# A helical minibinder against NADH-quinone oxidoreductase subunit C

The site on bacterial NADH-quinone oxidoreductase subunit C poses a mixed chemical problem. Hydrophobic side chains from its helices, strands and loops lie among charged groups and backbone atoms that need hydrogen-bond partners. A binder has to cover the nonpolar surface without stranding the polar groups it takes away from water.

Target sequence: MTEREIFDVLKDKFVDRVIDFNENVDPWIRVRADAIADVAEYLHDDDQMKFESLMCLSGVDFPEHLTVVYHLYSTPNAQKVTLKVEVEREDPHIPTVENVWHVANWHERETYDMFGIVFDGHSDPRRILCPDDWQGFPLRKDYEVQKYYHGIRVEV

Starting binder, 66 residues: MTQEEVRQEVYKIVRRVKKKYGSSPSDEVIFDYYVAMYYKFIKYFPEGEEYKLLMIIKQARMDEFN

Backbone model:
């Protein structure tokens, strides 16, 4: 199926919990936070969907909200889809999908680490990359980059 | 810079890390490079498309490290 066809199926099944479709060069489906676990299970398990692969999960910081972005692929059906879920900047919570795709476990830990988005129901919600004494979330736009942490400098 | 040019630069940097620290760098090294690359290249991505840079960084890490 095309990404628009996938959206049409999701919209029919989930109604208001699937919000809209952005039809541009890089299309995406906007899904409510309270629905993402159910939508993810459907996309993984349904015979027409079969999205067995979570290619990437990442955060985005907008002034009025944070967003979690999911890139899904189905090898059996040779299809892809991108989901976006908006969460409150002040209290950013979203259900875990680690029970749908096991790789989501470390993607979600990393996203919490960098953006402070809490994945409800995650089995191991500890920081993974940031040092234990690190304050704040380094990829948020209002984060002031630390001058110096451990003296480690890398050429970039 | 184009997204492809950024991708090429990210891979060069990650391969430099691999040469210096091996295929399993510490979390501290990974963190420093992750944040450094993000802030170096984020200006080449439109607002709301920053996740594309994160995809590039994560893919390069997955390709080069264990």
């Amino acid at each position: 199926m095309t990404e628009r066809e996938i959206f049409d199926v999701l919209k029919d099944k989930f109604v208001d919990r699937v919000i809209d479709f952005n039809e541009n060069v890089d299309p995406w489906i906007r899904v409510r936070a309270d629905a993402i676990a159910d939508v993810a299970e459907y996309l993984h398990d349904d015979d027409q969907m079969k999205f067995e692969s979570l290619m990437c999960l990442s955060g985005v910081d907008f002034p009025e909200h944070l967003t979690v972005v999911y890139h899904l692929y189905s090898t059996p059906n040779a299809q892809k889809v991108t989901l976006k879920v908006e969460v409150e900047r002040e209290d950013p919570h979203i259900p875990t999908v680690e029970n749908v795709w096991h790789v989501a476990n470390w993607h979600e830990r990393e996203t919490y680490d960098m953006f402070g988005i809490v994945f409800d129901g995650h089995s191991d919600p500890r920081r993974i990359l940031c040092p234990d004494d690190w304050q704040g979330f380094p990829l948020r736009k209002d984060y002031e980059v630390q001058k110096y942490y451990h003296g480690i400098r890398v050429e970039v | 810079m184009t997204q492809e040019e950024v991708r090429q630069e990210v891979y060069k940097i990650v391969r430099r890390v691999k040469k210096k620290y091996g295929s399993s760098p510490s979390d501290e090294v990974i963190f420093d490079y992750y944040v450094a690359m993000y802030y170096k290249f984020i200006k080449y991505f439109p607002e709301g498309e920053e996740y594309k840079l994160l995809m590039i960084i994560k893919q390069a890490r997955m390709d080069e490290f264990n």

The binder meets the target mainly through its helices 2 and 3. All structures and binding effects described here are predicted, and none has been measured. Each design adds one mutation to the reference, meaning the best design up to that point, initially the starting binder.

## Helix 3 and the edge near target Ile152

The thing to know about K52I is that it leaves the predicted interaction with the target about the same. Lys52, in binder helix 3, lies against target Asp26 and forms a salt bridge with it. Isoleucine makes no lasting contact, and binder Tyr33 also loses touch with target Val156. The salt bridge seems to be worth little, perhaps because water competes well for both charges.

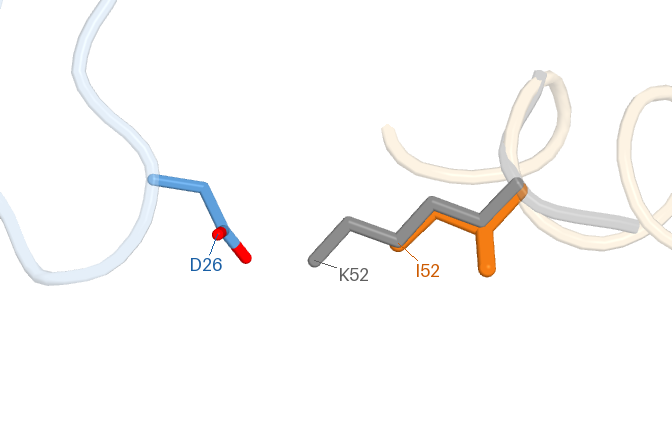
K52I beside target Asp26, with the old side chain in gray, the new one in orange and target residues in blue. Dashes in these pictures mark polar contacts in a single prediction; a bond that most other predictions lack is treated as absent in the text.

The D32L variant is thought to be about as able to bind as the reference. Asp32, in binder helix 2, touches target Ile152 and Val154, and leucine extends this to Trp134 and Tyr149. Binder Ala36 and Tyr39 gain contacts too, but binder Glu50 loses its salt bridge with target Lys141, and binder Tyr51 leaves target Lys84. The gains and losses may cancel, and Asp32 stays.

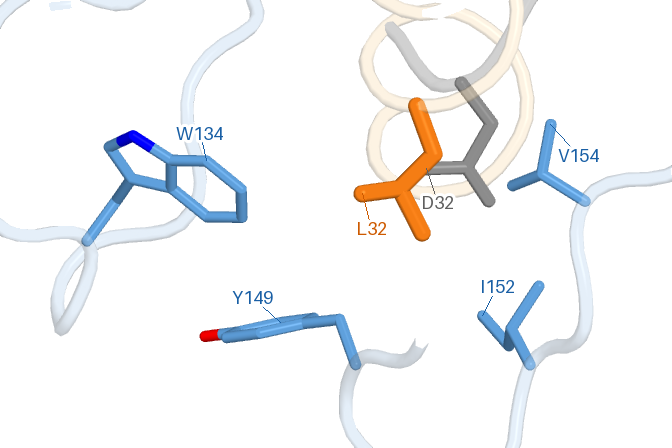
D32L with target Trp134, Tyr149, Ile152 and Val154.

Given E50P, the design is expected to fall far short of the reference in binding. Glu50, early in binder helix 3, pairs with target Lys141, whereas the proline variant has no reliable placement on the target. Proline removes the charge and restricts the backbone, and either could contribute.

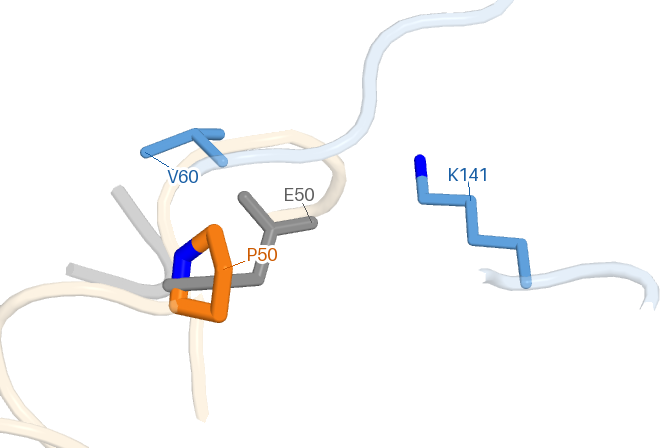
E50P near target Val60 and Lys141.

The binder bearing Y51I is predicted to engage the target much less tightly than the reference does. The ring of binder Tyr51 rests against the target's strands at Val60, Val69, His71 and Lys84. With isoleucine, the arrangement of the complex becomes uncertain. A shorter, branched side chain probably cannot span this patch, hydrophobic though it is.

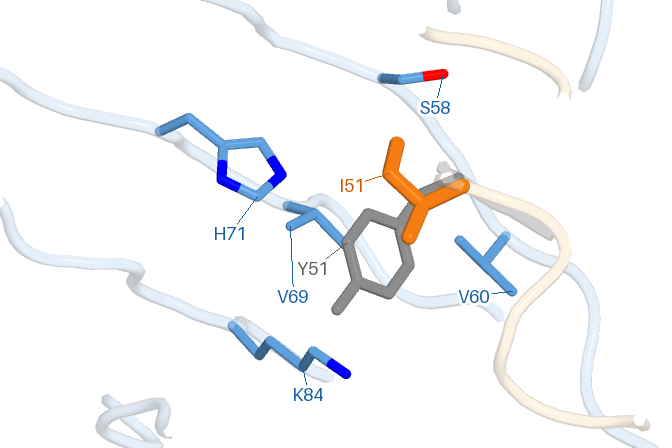
Y51I among target Ser58, Val60, Val69, His71 and Lys84.

Y51R greatly weakens the predicted interaction, and again no dependable binding arrangement emerges. Arginine has the reach that isoleucine lacks, but it would bring positive charge close to the target's valines and Lys84. Together, the two mutations suggest that this position needs tyrosine's broad, neutral ring.

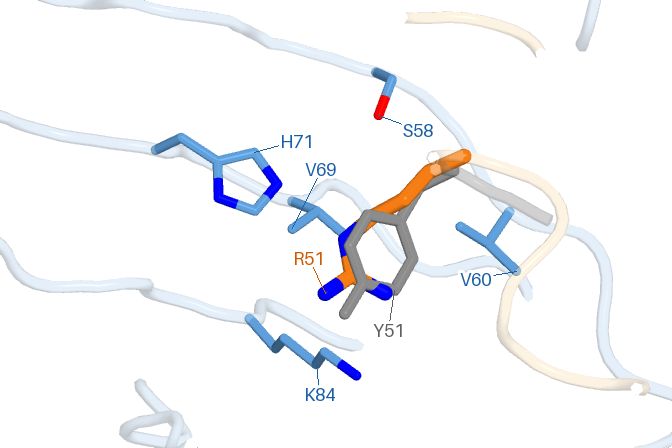
Y51R with target Ser58, Val60, Val69, His71 and Lys84.

The E28K variant is thought to bind about as well as the reference. Glu28, near the start of binder helix 2, leans on target Ile152, while lysine finds no consistent partner. Since even a charge reversal makes little difference, the position is probably peripheral. The starting binder remains the reference.

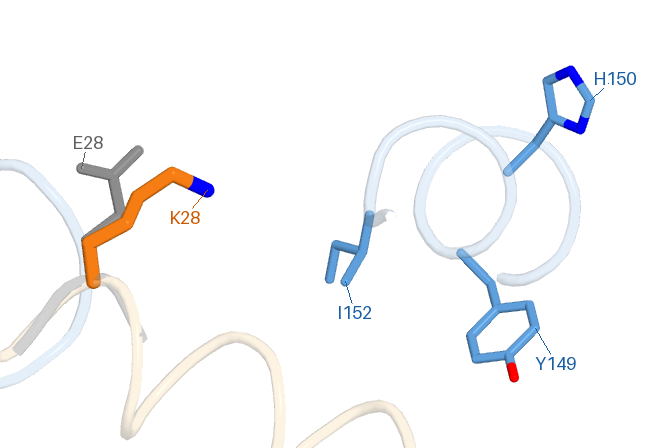
E28K near target Tyr149, His150 and Ile152.

## The target's backbone and charged side chains

Given Y39F, binding is expected to fall short of the reference. Tyr39, in binder helix 2, touches target Val145 and hydrogen-bonds to the backbone of target Pro138. Phenylalanine keeps the Val145 contact but has no hydroxyl to make the bond. Other contacts shift, with gains at target Glu110 and losses at Ile152 and Val156, but the missing hydroxyl is the simplest explanation.

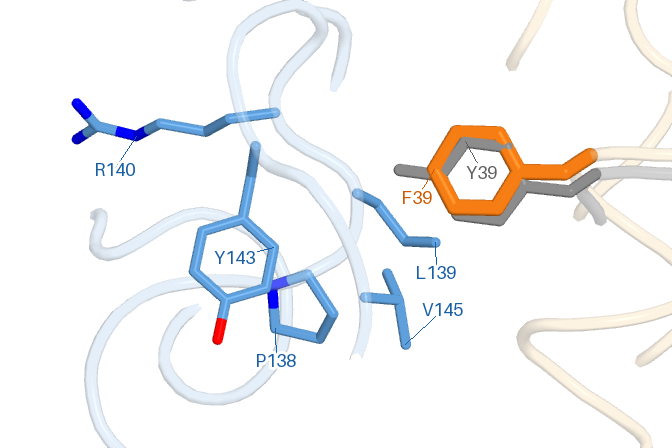
Y39F beside target Pro138, Leu139, Tyr143 and Val145.

The binder bearing E50Q is modelled as engaging the target less tightly than the reference does, and its position on the target is uncertain. Glutamine is close to glutamate in size and suits a helix, but it cannot form a salt bridge with target Lys141. The charge therefore seems to matter, although D32L loses the same bridge at no net cost, possibly thanks to its added packing.

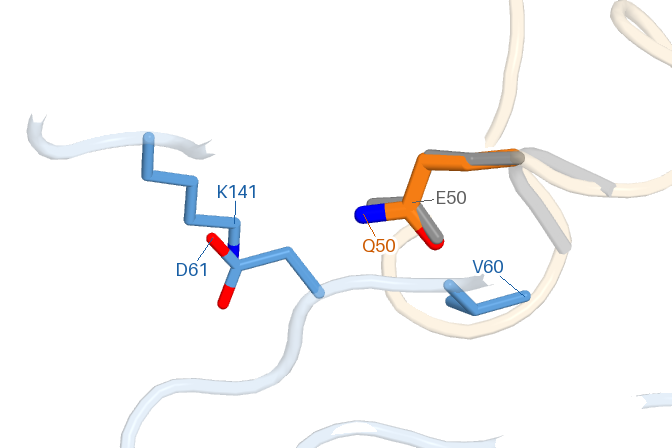
E50Q near target Val60, Asp61 and Lys141.

The thing to know about K40I is that it weakens the predicted interaction. Lys40, in binder helix 2, lies along Val156, the last residue of the target chain shown, and hydrogen-bonds to its backbone. The isoleucine variant cannot be placed with confidence. Lysine offers both a flexible hydrocarbon stem and a donor at the tip, and a purely nonpolar side chain is apparently no substitute.

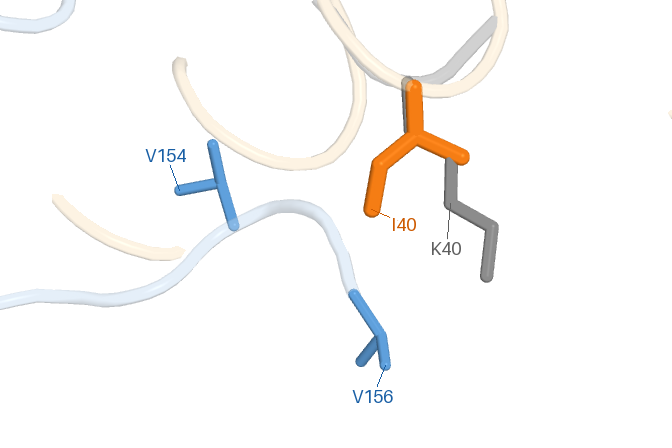
K40I with target Val154 and Val156.

The K58M variant is thought to be far less able to bind, and it yields no trustworthy complex. Lys58, in binder helix 3, hydrogen-bonds to the backbone of target Leu57 and forms a salt bridge with target Glu110. Methionine is similarly long and unbranched but can replace neither interaction, which points to the charged amino group as the important part.

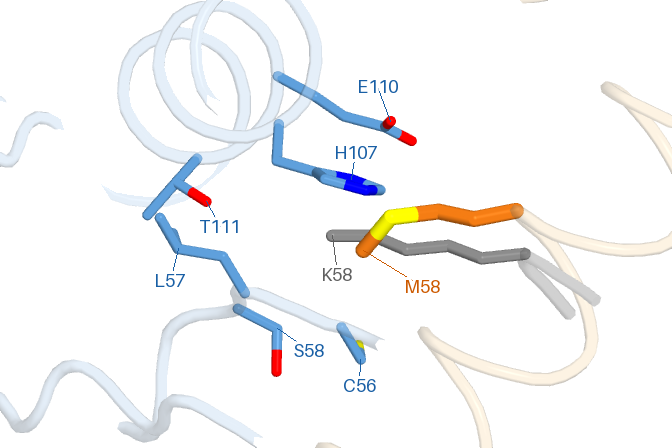
K58M among target Cys56, Leu57, His107 and Glu110.

## Helix 2 along the target loop from Ile128 to Leu139

Given D27N, the design is expected to surpass the reference in binding. Asp27, at the start of binder helix 2, only grazes target Ile128 and Leu129. Asparagine hydrogen-bonds to the Ile128 backbone and settles against Leu129. Its amide can donate a hydrogen bond, which a carboxylate cannot, and a neutral group is probably easier to seat beside these nonpolar residues. D27N is carried forward in the new reference.

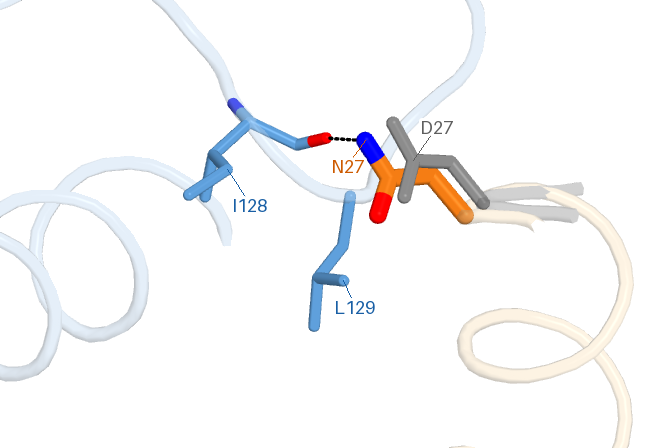
D27N beside target Ile128 and Leu129.

The binder bearing F31Y is predicted to engage the target less tightly than this reference does. Binder Phe31 nestles among target Met114, Leu129, Cys130, Pro131, Trp134 and Pro138. Tyrosine keeps most of these neighbors but trades Pro131 for Tyr149, while binder Tyr34 gains contact with target Glu110. The added hydroxyl finds no hydrogen-bond partner on the target, so it may displace the ring or be costly to bury.

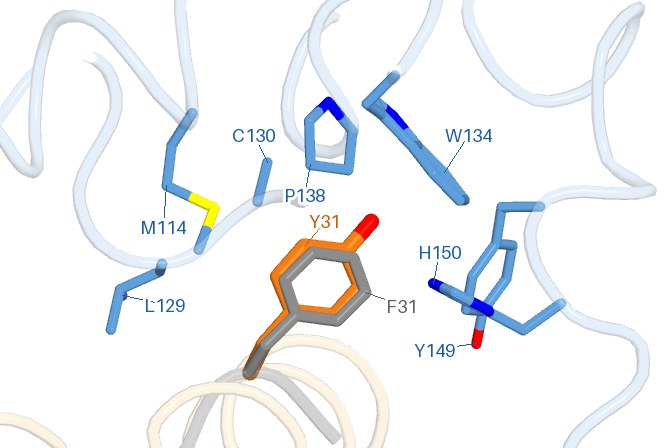
F31Y among target Met114, Leu129, Cys130, Trp134, Pro138 and Tyr149.

Y39H weakens the computed interaction with the target. Histidine preserves the hydrogen bond to the target's Pro138 backbone and the contact with Val145, but loses the Leu139 contact that binder Tyr39 makes in this reference. New contacts from binder Val29 to target Ile152 and from binder Tyr34 to target Glu110 do not make up the difference. Read alongside Y39F, this suggests that the position benefits from both a donor and a full-sized ring.

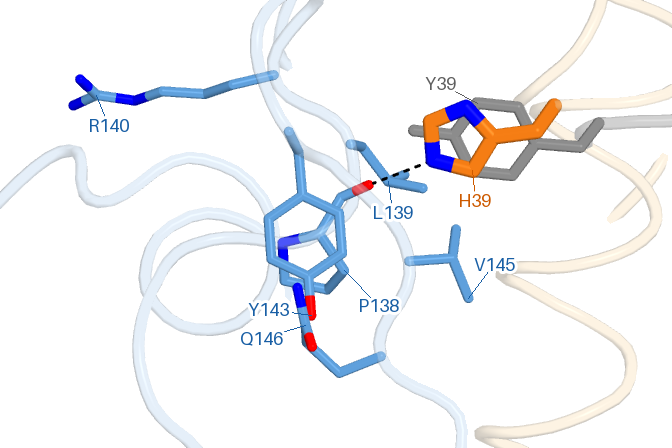
Y39H with target Pro138, Leu139, Tyr143 and Val145.

The V29I variant is thought to be better able to bind the target. Neither valine nor isoleucine at this helix 2 position keeps a steady contact with it, and the only addition is a distant one, between binder Met37 and target Val156. The contacts do not really explain the gain, though isoleucine may support the helix a little better. V29I joins D27N in the reference.

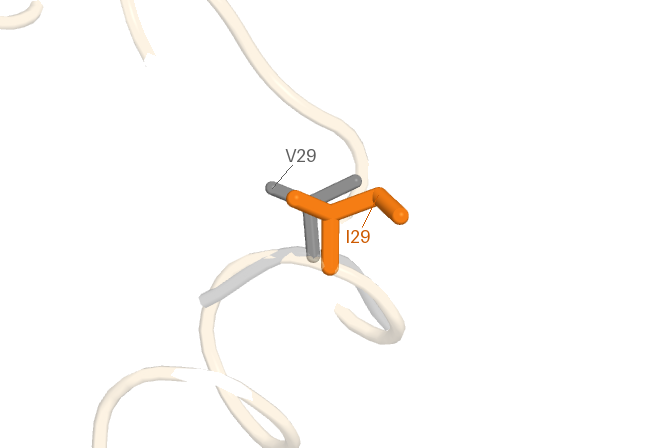
V29I, with no target residue close enough to be drawn.

## Helix 3 and the surface around target Met114 and Phe115

Given E50F, binding is expected to fall well below that of the reference, and the binder's placement is again unreliable. Phenylalanine puts a bulky nonpolar ring where glutamate pairs with target Lys141. Every replacement tried here removes the charge and is predicted to hurt. The milder loss with glutamine suggests that shape and polarity count too.

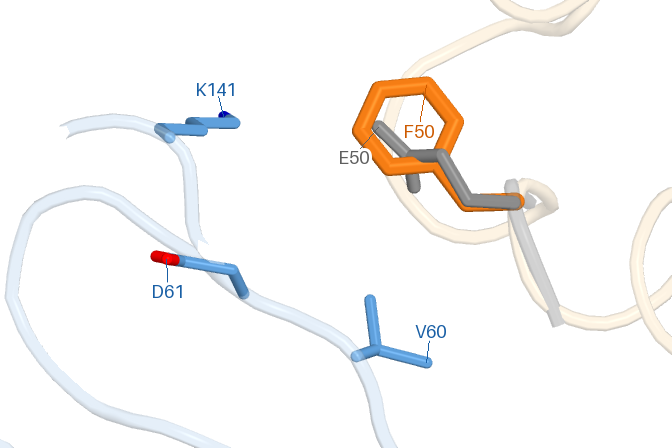
E50F near target Val60, Asp61 and Lys141.

The binder bearing Y34V is modelled as engaging the target about as tightly as the reference does. Tyr34, in binder helix 2, covers target Met114 and Leu129, whereas valine just brushes Met114. Binder Lys58 gains a hydrogen bond to target His107. Either that compensates or the ring contributes less than its contacts imply. Tyr34 is retained.

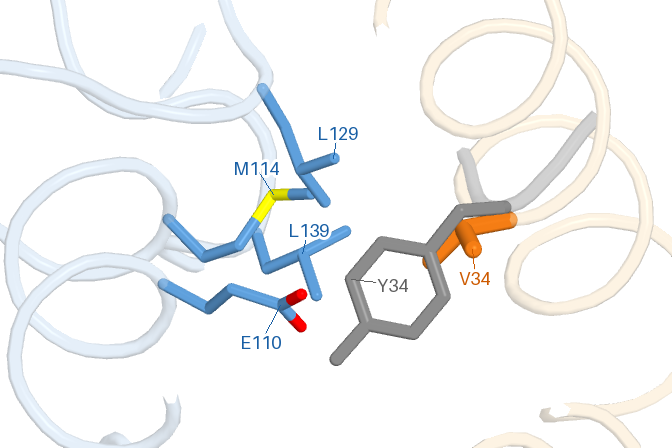
Y34V with target Glu110, Met114, Leu129 and Leu139.

The thing to know about L54F is that it sharply weakens the predicted interaction. Leu54, in binder helix 3, fits against target Ser58 and Phe115. An aromatic partner for Phe115 might look attractive, but the variant has no well-defined bound position. There is probably too little room for the ring.

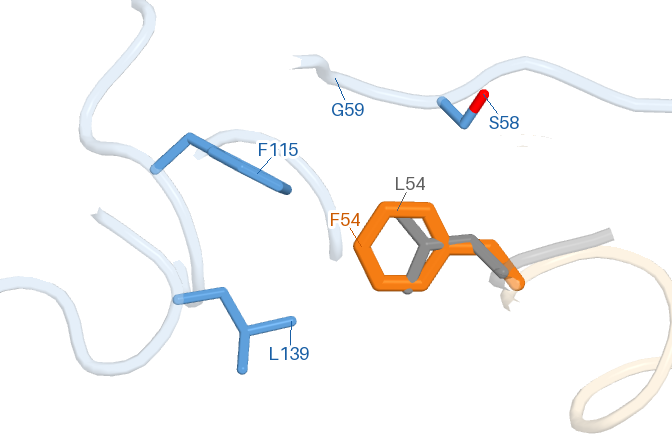
L54F among target Ser58, Gly59, Phe115 and Leu139.

The L54D variant is thought to be far better able to bind the target. Aspartate gives up leucine's contact with target Phe115 but stays against Ser58 and now hydrogen-bonds to it. Binder Gln59 gains a hydrogen bond to the backbone of target Met55, and target Leu139 now touches binder Tyr34 in place of Tyr39. Considered with L54F, this suggests a tight spot that suits a compact hydrogen-bond acceptor more than hydrophobic bulk. L54D enters the reference.

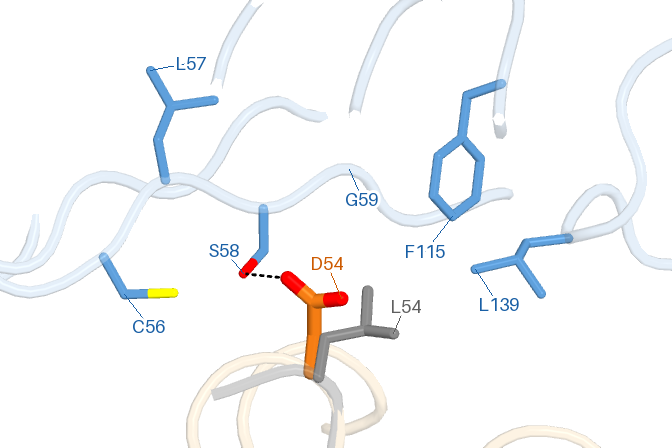
L54D among target Cys56, Leu57, Ser58, Gly59 and Phe115.

Given K52Q, the design is expected to roughly equal the reference in binding. Glutamine loses the salt bridge and only skims target Asp26, while binder Tyr51 gains a hydrogen bond to target Lys84. As with K52I, the ion pair looks dispensable. The reference keeps Lys52.

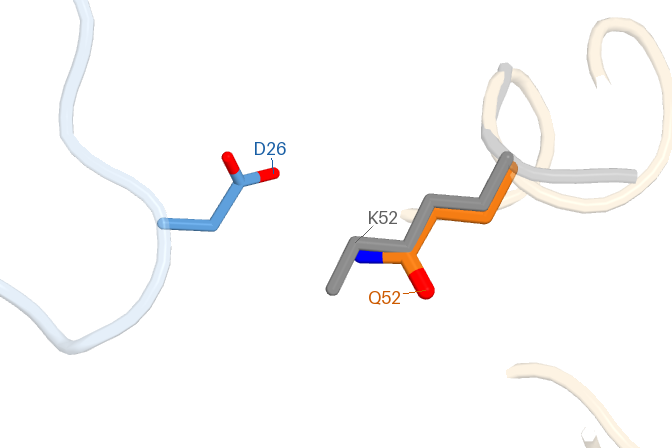
K52Q beside target Asp26.

## The complete interface

The best design overall is D27N+V29I+L54D. It is predicted to bind far better than the starting binder, and its interface is modelled with confidence.

Final sequence: MTQEEVRQEVYKIVRRVKKKYGSSPSNEIIFDYYVAMYYKFIKYFPEGEEYKLDMIIKQARMDEFN

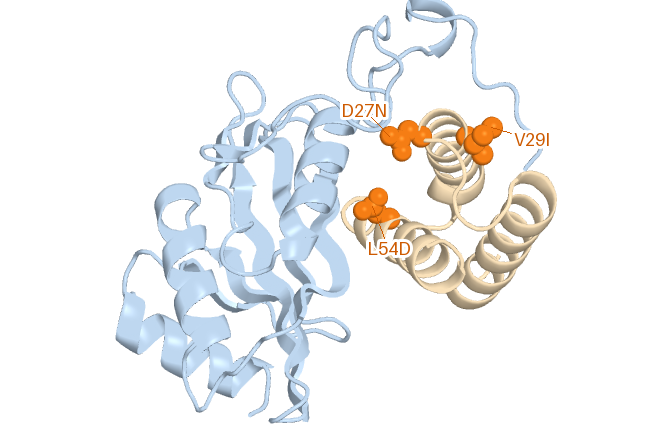
The whole final complex, with the target in pale blue, the binder in pale orange and the side chains that differ from the start as orange spheres.

## What this target wants from a binder

The predictions favor aromatic anchors matched to their surroundings. Binder position 31 prefers phenylalanine in the nonpolar patch around target Met114, Leu129 and Trp134. Position 51 wants tyrosine across target Val60, Val69 and His71, and position 39 wants tyrosine to combine packing with a hydrogen bond to the target's Pro138 backbone.

They equally favor well-placed polar groups. Aspartate at binder position 54, facing target Ser58, brings the largest predicted gain. Asparagine at 27, lysine at 40 and lysine at 58 reach the target backbone at Ile128, Val156 and Leu57 respectively, and glutamate at 50 pairs with target Lys141. Isoleucine at 29 is also favored, for reasons that remain unclear.

Binder positions 28, 32, 34 and 52 tolerate the replacements tried, so a contact or even a salt bridge does not by itself mark a residue as essential. The changes to avoid, according to the predictions, are extra bulk at 54, a hydroxyl at 31, loss of tyrosine at 39 or 51, and removal of the charge at 40, 50 or 58.